Interviewer: The target is a DUF6970 domain-containing protein from Flavobacteriia: MKTFSISCLCMAFLSGCAPRLSSGPKCLPDALTAFQTWCCASGAHLDKYSFQGQPVYLFEPGTCGADMPTYVLDQHCDTLGFLGGFAGFTQIQGIDFASNASFQGSIWKN

The starting nanobody is: DVQLVESGGGLVQPGGSLRLSCAASGRTSSIITMGWFRQAPGKEREFIGAIFGGTGITYYALSEKGRFTISRDNSKNTLYLQMNSLRPEDTAVYYCAARGPDANNENSKKDYWGQGTLVTVSS

Predicted complex (target, then binder):
């Protein structure tokens, strides 16, 4: 019987394994680095959600510019859309985000 | 307060290009974000894109498919919208908008709108 060895901090699907930058899409560290050049000095964060059966990554810039949107990226770090911001967006790809997404965990915050 | 004046609208043939300008005056140093909206006859006002003040970071409505570019000349307090590959469905009144502190209450935000400039795309 082989010993099960996992380098990820996840123990089981139902245990609520928190997502991590190193276990996410390979593009995510570079996307986060670029985000950090312009996000707020505090209150910025990157979270993982499930939306339409796919992982999505929400980059919230913080509150230093109250009209900044949350950026919603897919697993390839392509922008799917925005939430809030100057336009007051509530939908991603024509679907209300708040009622159709589930929070999966925090990846980064400052 | 902030005043915004758009210019550059007009009649253009399909496939053509047009650059809109938005000159900002007044308390322009307090502007947080500037952006472009449009409203076609009988339709709701539609967001095109915006640019953040100090960073110059832009974001666009995904429906634009890379045809429109927002830029800013800080020395002239002027926002631009470059529109390429224009189509008849781009016919609309184009509005410049800005957001910043309310002159009467610095703890609240206020939106400032230009008068709009008409773009007509027709052969």
């Amino acid at each position: 019987m082989k010993t099960f060895s996992i380098s990820c901090l996840c123990m089981a699907f139902l245990s609520g394994c928190a997502p991590r930058l190193s276990s996410g899409p390979k593009c995510l560290p570079d996307a986060l680095t670029a985000f950090q050049t312009w996000c707020c000095a505090s209150g910025a964060h990157l979270d993982k959600y499930s939306f339409q059966g796919q992982p999505v990554y929400l980059f919230e810039p913080g509150t230093c510019g109250a009209d900044m949107p949350t950026y919603v990226l897919d697993q390839h770090c392509d922008t799917l859309g925005f939430l809030g911001g100057f336009a007051g967006f509530t939908q991603i790809q024509g679907i209300d985000f708040a009622s159709n997404a589930s929070f999966q965990g925090s990846i980064w915050k400052n | 307060d902030v005043q915004l004046v758009e210019s550059g609208g007009g009649l253009v043939q399909p496939g053509g290009s047009l650059r809109l300008s938005c000159a900002a005056s007044g308390r322009t140093s307090s502007i947080i974000t500037m952006g472009w909206f449009r409203q076609a006859p009988g339709k709701e006002r539609e967001f095109i894109g915006a640019i953040f003040g100090g960073t110059g970071i832009t974001y666009y409505a995904l429906s634009e498919k890379g045809r429109f570019t927002i830029s800013r000349d800080n020395s002239k307090n002027t926002l631009y919208l470059q529109m390429n590959s224009l189509r008849p469905e781009d016919t609309a009144v184009y509005y410049c908008a800005a957001r910043g502190p309310d002159a009467n209450n610095e703890n609240s935000k206020k939106d400032y709108w230009g008068q709009g400039t008409l773009v007509t795309v027709s052969s």

Designer: All structures here are predicted, and every binding outcome is computed from them rather than measured.

Interviewer: True or false: A98F, numbering sequentially along the binder, strengthens binding.

Designer: False; predicted binding is essentially unchanged. Alanine at this CDR3 position only grazes the target's Phe86, and phenylalanine does no more despite its size. The starting design remains the current lead.

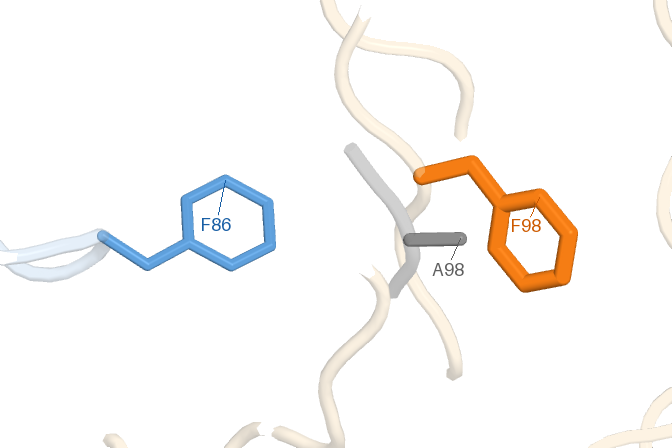
A98F beside target Phe86, with the old side chain gray, the new one orange and the target blue. Only one of the repeated predictions is pictured each time, with dashes for its possible hydrogen bonds; the text follows the consensus of the predictions, so the two can differ.

Interviewer: Will I57N, in CDR2, let the binder engage the target more strongly?

Designer: No, about as strongly in the prediction, so it isn't kept. Isoleucine rests against the target's Trp38, while the polar asparagine only brushes target Trp38 and Met68. Isoleucine's contact apparently contributes little.

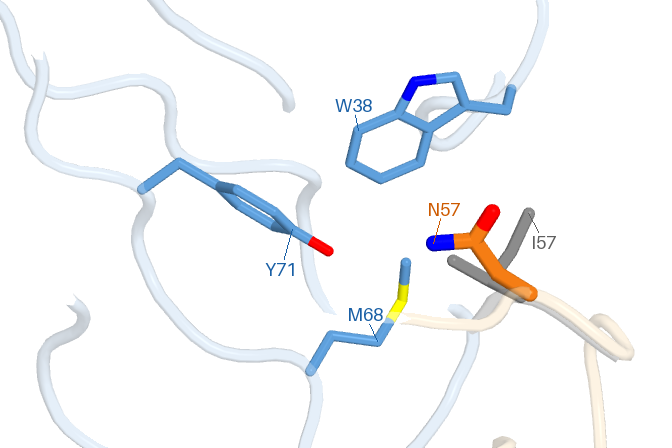
I57N near target Trp38, Met68 and Tyr71, with the old binder laid onto the new pose.

Interviewer: Is binding lost with T33I, in CDR1?

Designer: No, it's predicted to be preserved. Threonine hydrogen-bonds to the target's Asp67 and sits against that residue and Phe86. Isoleucine has no hydroxyl and keeps only the Phe86 contact. The contacts don't explain why that loss is tolerated, and threonine stays.

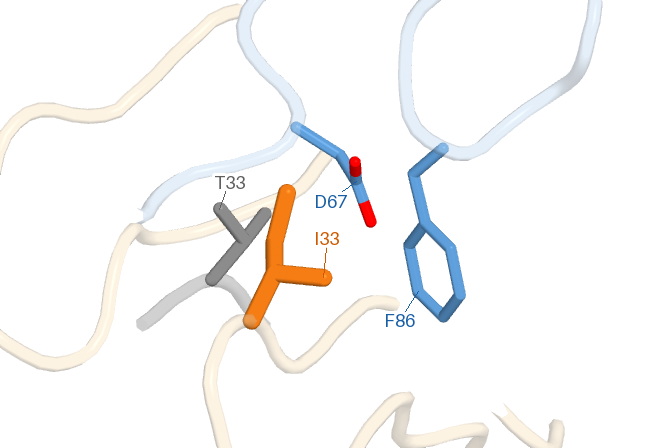
T33I beside target Asp67 and Phe86.

Interviewer: True or false: R99M, in CDR3, strengthens binding.

Designer: False; predicted binding gets weaker. Arginine lies against the target's Phe86, and with methionine the binder has no reliable placement. A long, uncharged side chain seems an inadequate substitute.

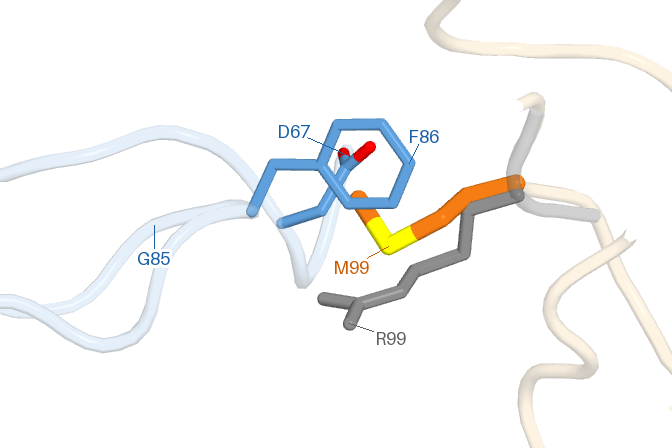
R99M laid onto the earlier pose, near target Asp67, Gly85 and Phe86.

Interviewer: Will Y59V, in CDR2, make the binder hold more tightly?

Designer: No, less tightly, as modelled. Tyrosine contacts the target's Pro69 and Phe82 and hydrogen-bonds to the backbone of its Phe86. Valine yields no dependable complex, plausibly because it lacks both the ring's reach and the hydroxyl.

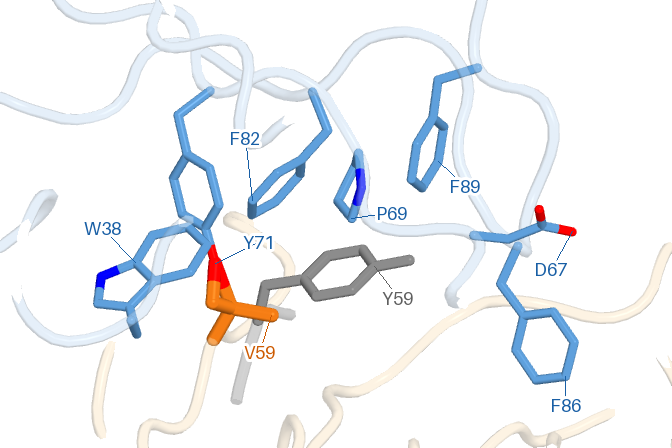
Y59V amid target Pro69, Phe82 and Phe86.

Interviewer: Is binding lost with I57F?

Designer: No, a large gain is predicted, and this candidate becomes the current lead. Isoleucine meets only the target's Trp38, whereas phenylalanine spans Trp38 and Pro69. The binder's framework Phe47 also picks up target Phe82. A flat aromatic face probably suits the tryptophan and proline rings.

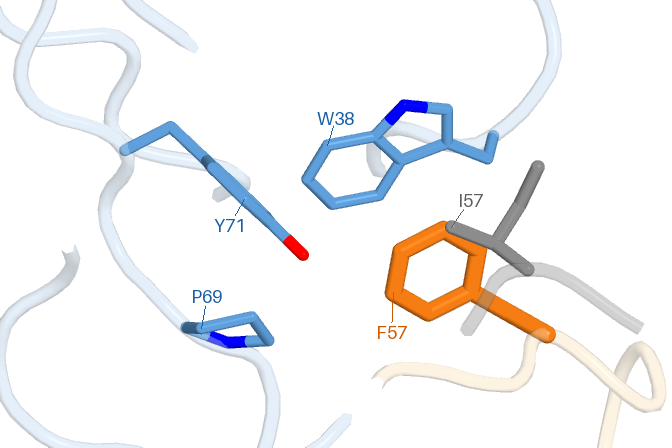
I57F with target Trp38, Pro69 and Tyr71.

Interviewer: True or false: adding F52W, in CDR2, strengthens binding.

Designer: False; computed binding hardly changes. Phenylalanine sits against the target's Gly65 and Met68, and tryptophan extends to Cys64 as well. Covering more of this loop brings no evident benefit, so the edit is dropped.

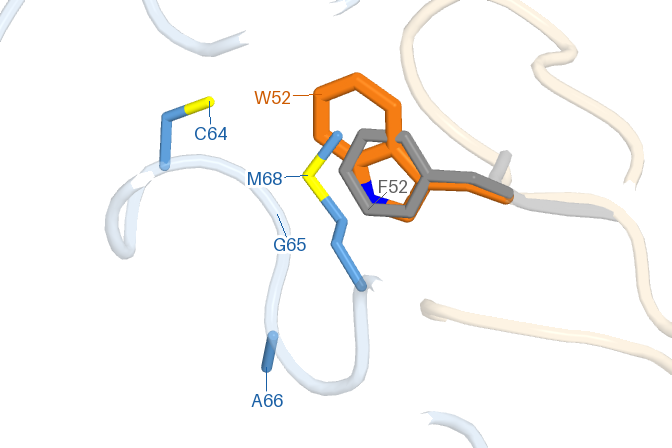
F52W beside target Cys64, Gly65 and Met68.

Interviewer: Will F57S let the binder engage more strongly?

Designer: No, far less strongly, by prediction. The ring bridging the target's Trp38 and Pro69 is gone, and no trustworthy binding arrangement emerges. Serine is presumably too small and polar to cover that surface.

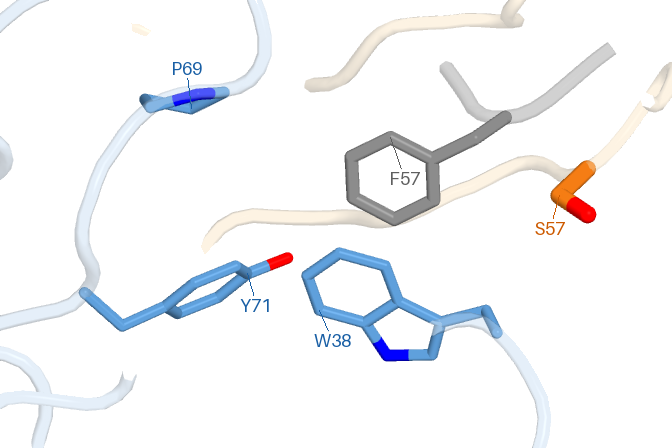
F57S with target Trp38, Pro69 and Tyr71.

Interviewer: Is binding lost with T33H?

Designer: Yes, predicted binding declines. Histidine still touches the target's Asp67 and Phe86, but trades threonine's hydrogen bond to Asp67 for one to the backbone of target Ala66. Binder Phe57 also loses target Pro69, suggesting that the bulkier ring shifts the fit.

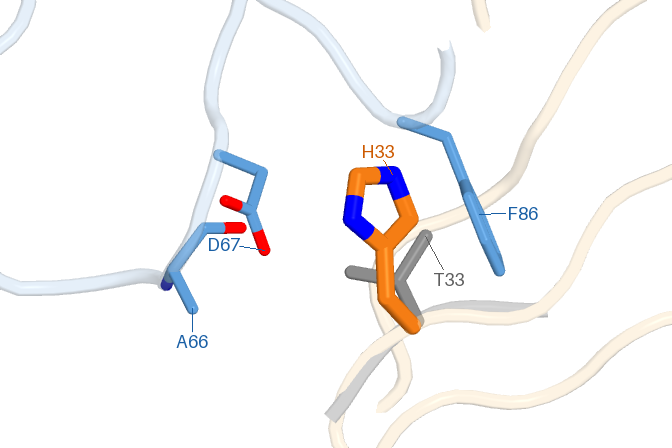
T33H near target Ala66, Asp67 and Phe86.

Interviewer: True or false: F57Y together with R99K strengthens binding.

Designer: False; modelled binding weakens. Tyrosine keeps the target's Trp38 and hydrogen-bonds to its Tyr71, but gives up Pro69. In the current lead, binder Arg99 lies against target Asp67 and Phe86, forming a salt bridge with the first and a hydrogen bond to the second's backbone. Lysine retains all but that hydrogen bond. New contacts from binder Thr33 and Phe47 don't compensate, and neither edit can be blamed alone.

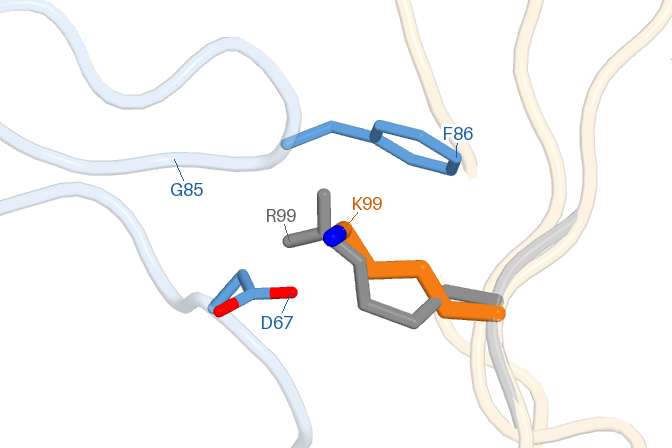
R99K beside target Asp67, Gly85 and Phe86.

Interviewer: Will F57Y with R99W give a stronger hold?

Designer: No, a far weaker one is expected. This candidate has no credible placement, so its contacts can't be read. Tryptophan cannot reproduce arginine's salt bridge to target Asp67, which may matter, though the tyrosine could contribute too.

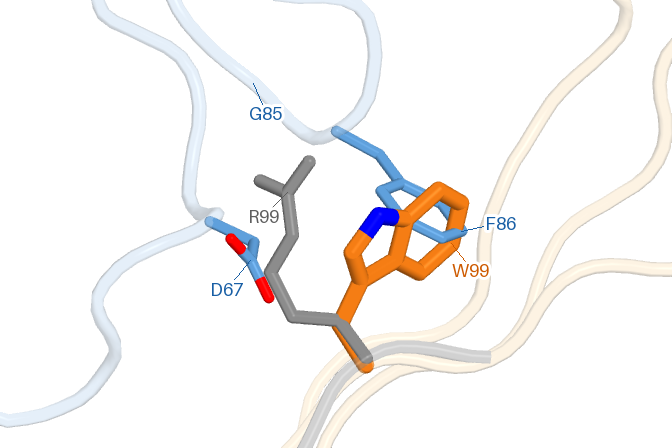
R99W laid onto the earlier pose, near target Asp67, Gly85 and Phe86.

Interviewer: Is binding lost with T33A?

Designer: Yes, predicted binding falls sharply. Alanine keeps target Phe86 but loses Asp67. The binder's Phe37 and Phe47 lose target Ala87 and Phe82 respectively, although its Phe57 gains target Tyr71 and its Leu62 gains target Phe82. Since isoleucine is tolerated in the starting design without the hydrogen bond, losing threonine's branched shape may be part of the cost.

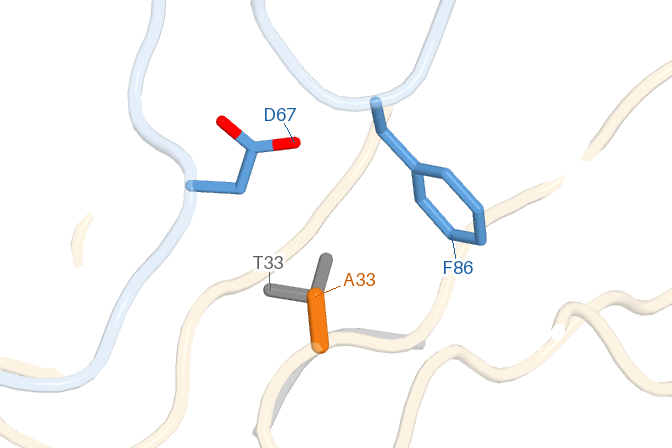
T33A beside target Asp67 and Phe86.

Interviewer: True or false: T33I plus R99K strengthens binding.

Designer: False; computed binding gets much weaker. Isoleucine drops the hydrogen bond to target Asp67, and lysine drops the one to target Phe86's backbone while keeping the salt bridge. Binder Phe37 also loses target Ala87. Removing both bonds may be harder to absorb than removing one.

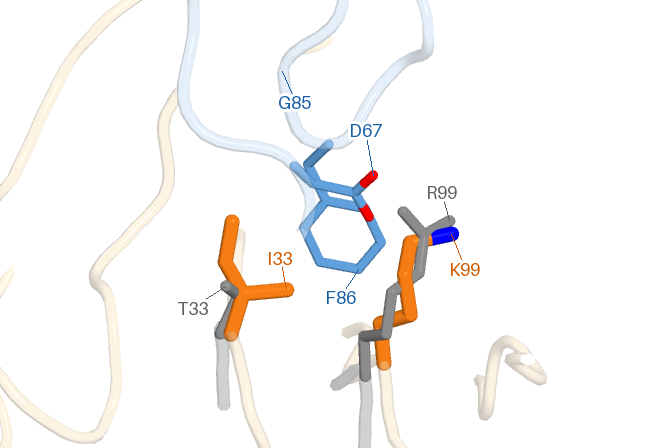
T33I and R99K with target Asp67, Gly85 and Phe86.

Interviewer: Will Y59G let the binder engage more strongly?

Designer: No, much less strongly in the prediction. Tyrosine here hydrogen-bonds to the backbones of target Asp67 and Phe86 and rests on target Pro69 and Phe82. Glycine offers no side chain and, like valine, leaves the complex uncertain.

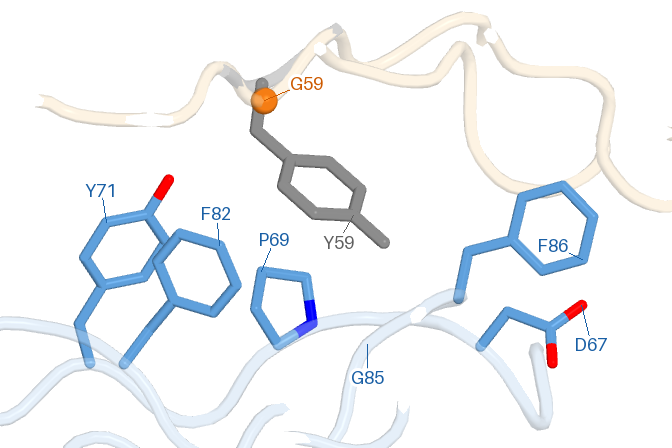
Y59G laid onto the earlier pose, near target Asp67, Pro69, Phe82 and Phe86.

Interviewer: Is binding lost with I32L and R99Y?

Designer: Yes, predicted binding drops steeply. In CDR1, leucine reaches target Ala66 where isoleucine has no steady contact. Tyrosine lies against target Ala66, Asp67 and Phe86 without arginine's salt bridge or hydrogen bond, and binder Phe57 swaps target Pro69 for Tyr71. Extra packing apparently can't replace the polar links, though the edits aren't separated.

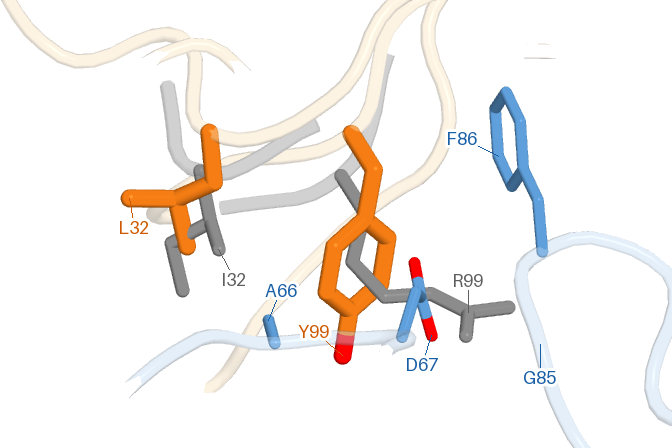
I32L and R99Y with target Ala66, Asp67 and Phe86.

Interviewer: True or false: M34Q with R99L strengthens binding.

Designer: False; predicted binding is far weaker. At CDR1 position 34, both side chains merely skim target Phe86. Leucine contacts target Ala66, Asp67 and Phe86 but makes neither of arginine's polar links. That is the likelier cause, although glutamine's effect isn't isolated.

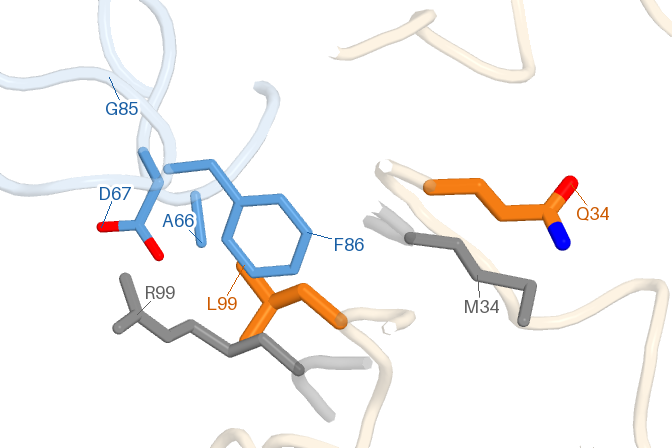
M34Q and R99L near target Ala66, Asp67 and Phe86.

Interviewer: Will F52I with K109V give a stronger hold?

Designer: Yes, stronger as modelled, and both edits join the current lead. Isoleucine contacts target Asp67 and Met68 instead of Gly65 and Met68, and binder Phe47 gains target Phe86. CDR3 position 109 has no steady target contact before or after. The smaller residue at 52 may fit the loop better, but the credit belongs to the pair.

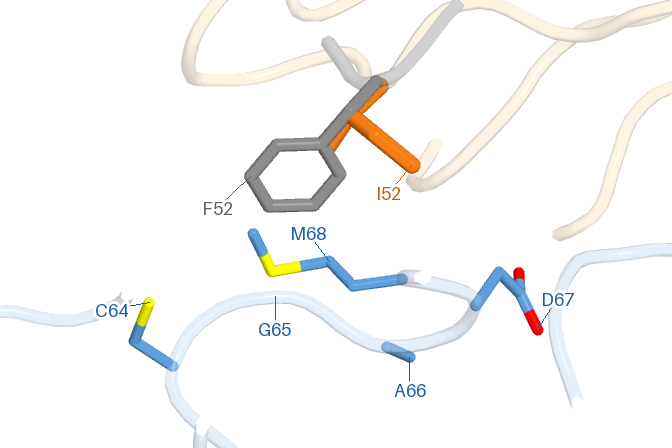
F52I beside target Gly65, Asp67 and Met68.

Interviewer: Is binding lost with I52L and A97V?

Designer: Yes, predicted binding declines greatly. Leucine keeps target Asp67 and Met68, and valine in CDR3 touches target Phe86 as alanine does. The contacts don't explain the drop; crowding around Phe86 is one possibility.

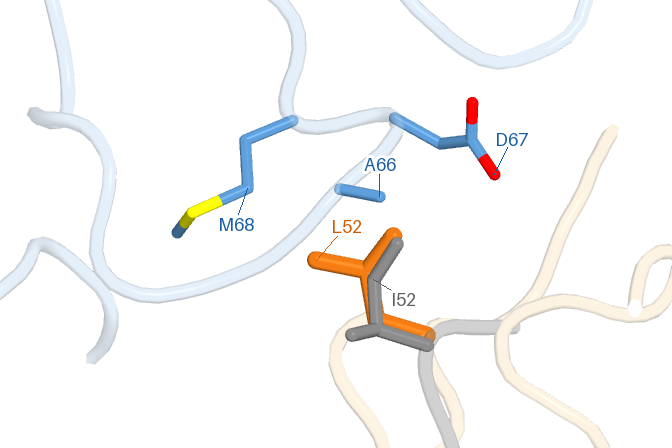
I52L beside target Ala66, Asp67 and Met68.

Interviewer: True or false: D111K, in CDR3, strengthens binding.

Designer: True, predicted binding improves, and the edit is kept. Aspartate scarcely reaches target Phe86, while lysine lies against it and hydrogen-bonds to its backbone. The longer chain, tipped with a hydrogen-bond donor, probably allows both.

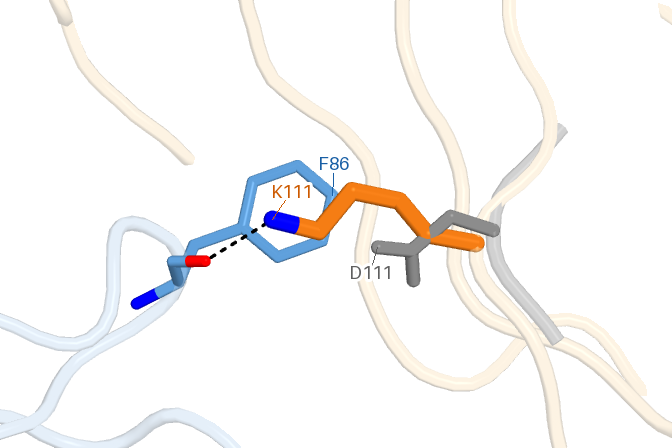
D111K beside target Phe86.

Interviewer: Which candidate is best overall?

Designer: The one carrying F52I, I57F, K109V and D111K, predicted to bind far better than the start: DVQLVESGGGLVQPGGSLRLSCAASGRTSSIITMGWFRQAPGKEREFIGAIIGGTGFTYYALSEKGRFTISRDNSKNTLYLQMNSLRPEDTAVYYCAARGPDANNENSVKKYWGQGTLVTVSS

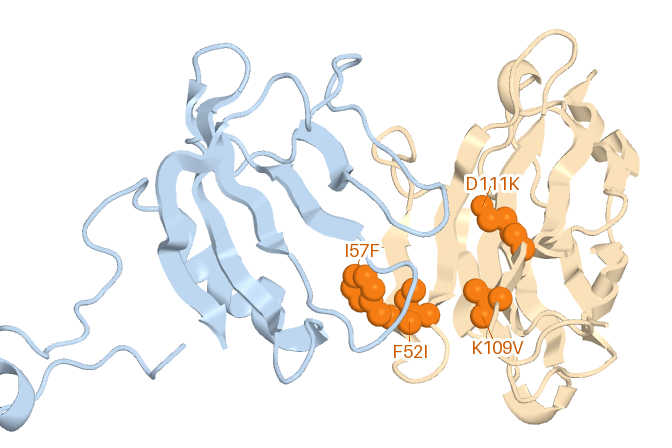
The final complex, with the target pale blue, the binder pale orange and side chains that differ from the start as orange spheres.

Interviewer: What does this target want from a binder?

Designer: The predictions favor surrounding the target's Phe86 with binder Thr33, Phe37, Phe47, Ala50, Ala97, Arg99 and Lys111, while binder Tyr59 and Lys111 hydrogen-bond to its backbone. For the target's Asp67, they favor a hydroxyl from Thr33 and a salt bridge from Arg99. They also favor binder rings: Phe57 across target Trp38 and Pro69, and Tyr59 against target Pro69 and Phe82. Isoleucine at 52 does well, at least alongside Val109.

They disfavor shrinking binder residues 57 or 59, putting alanine or histidine at 33, and pairing Leu52 with Val97. Every candidate that replaces Arg99 is also predicted to bind more weakly, even with the charge retained, though most carry a second edit.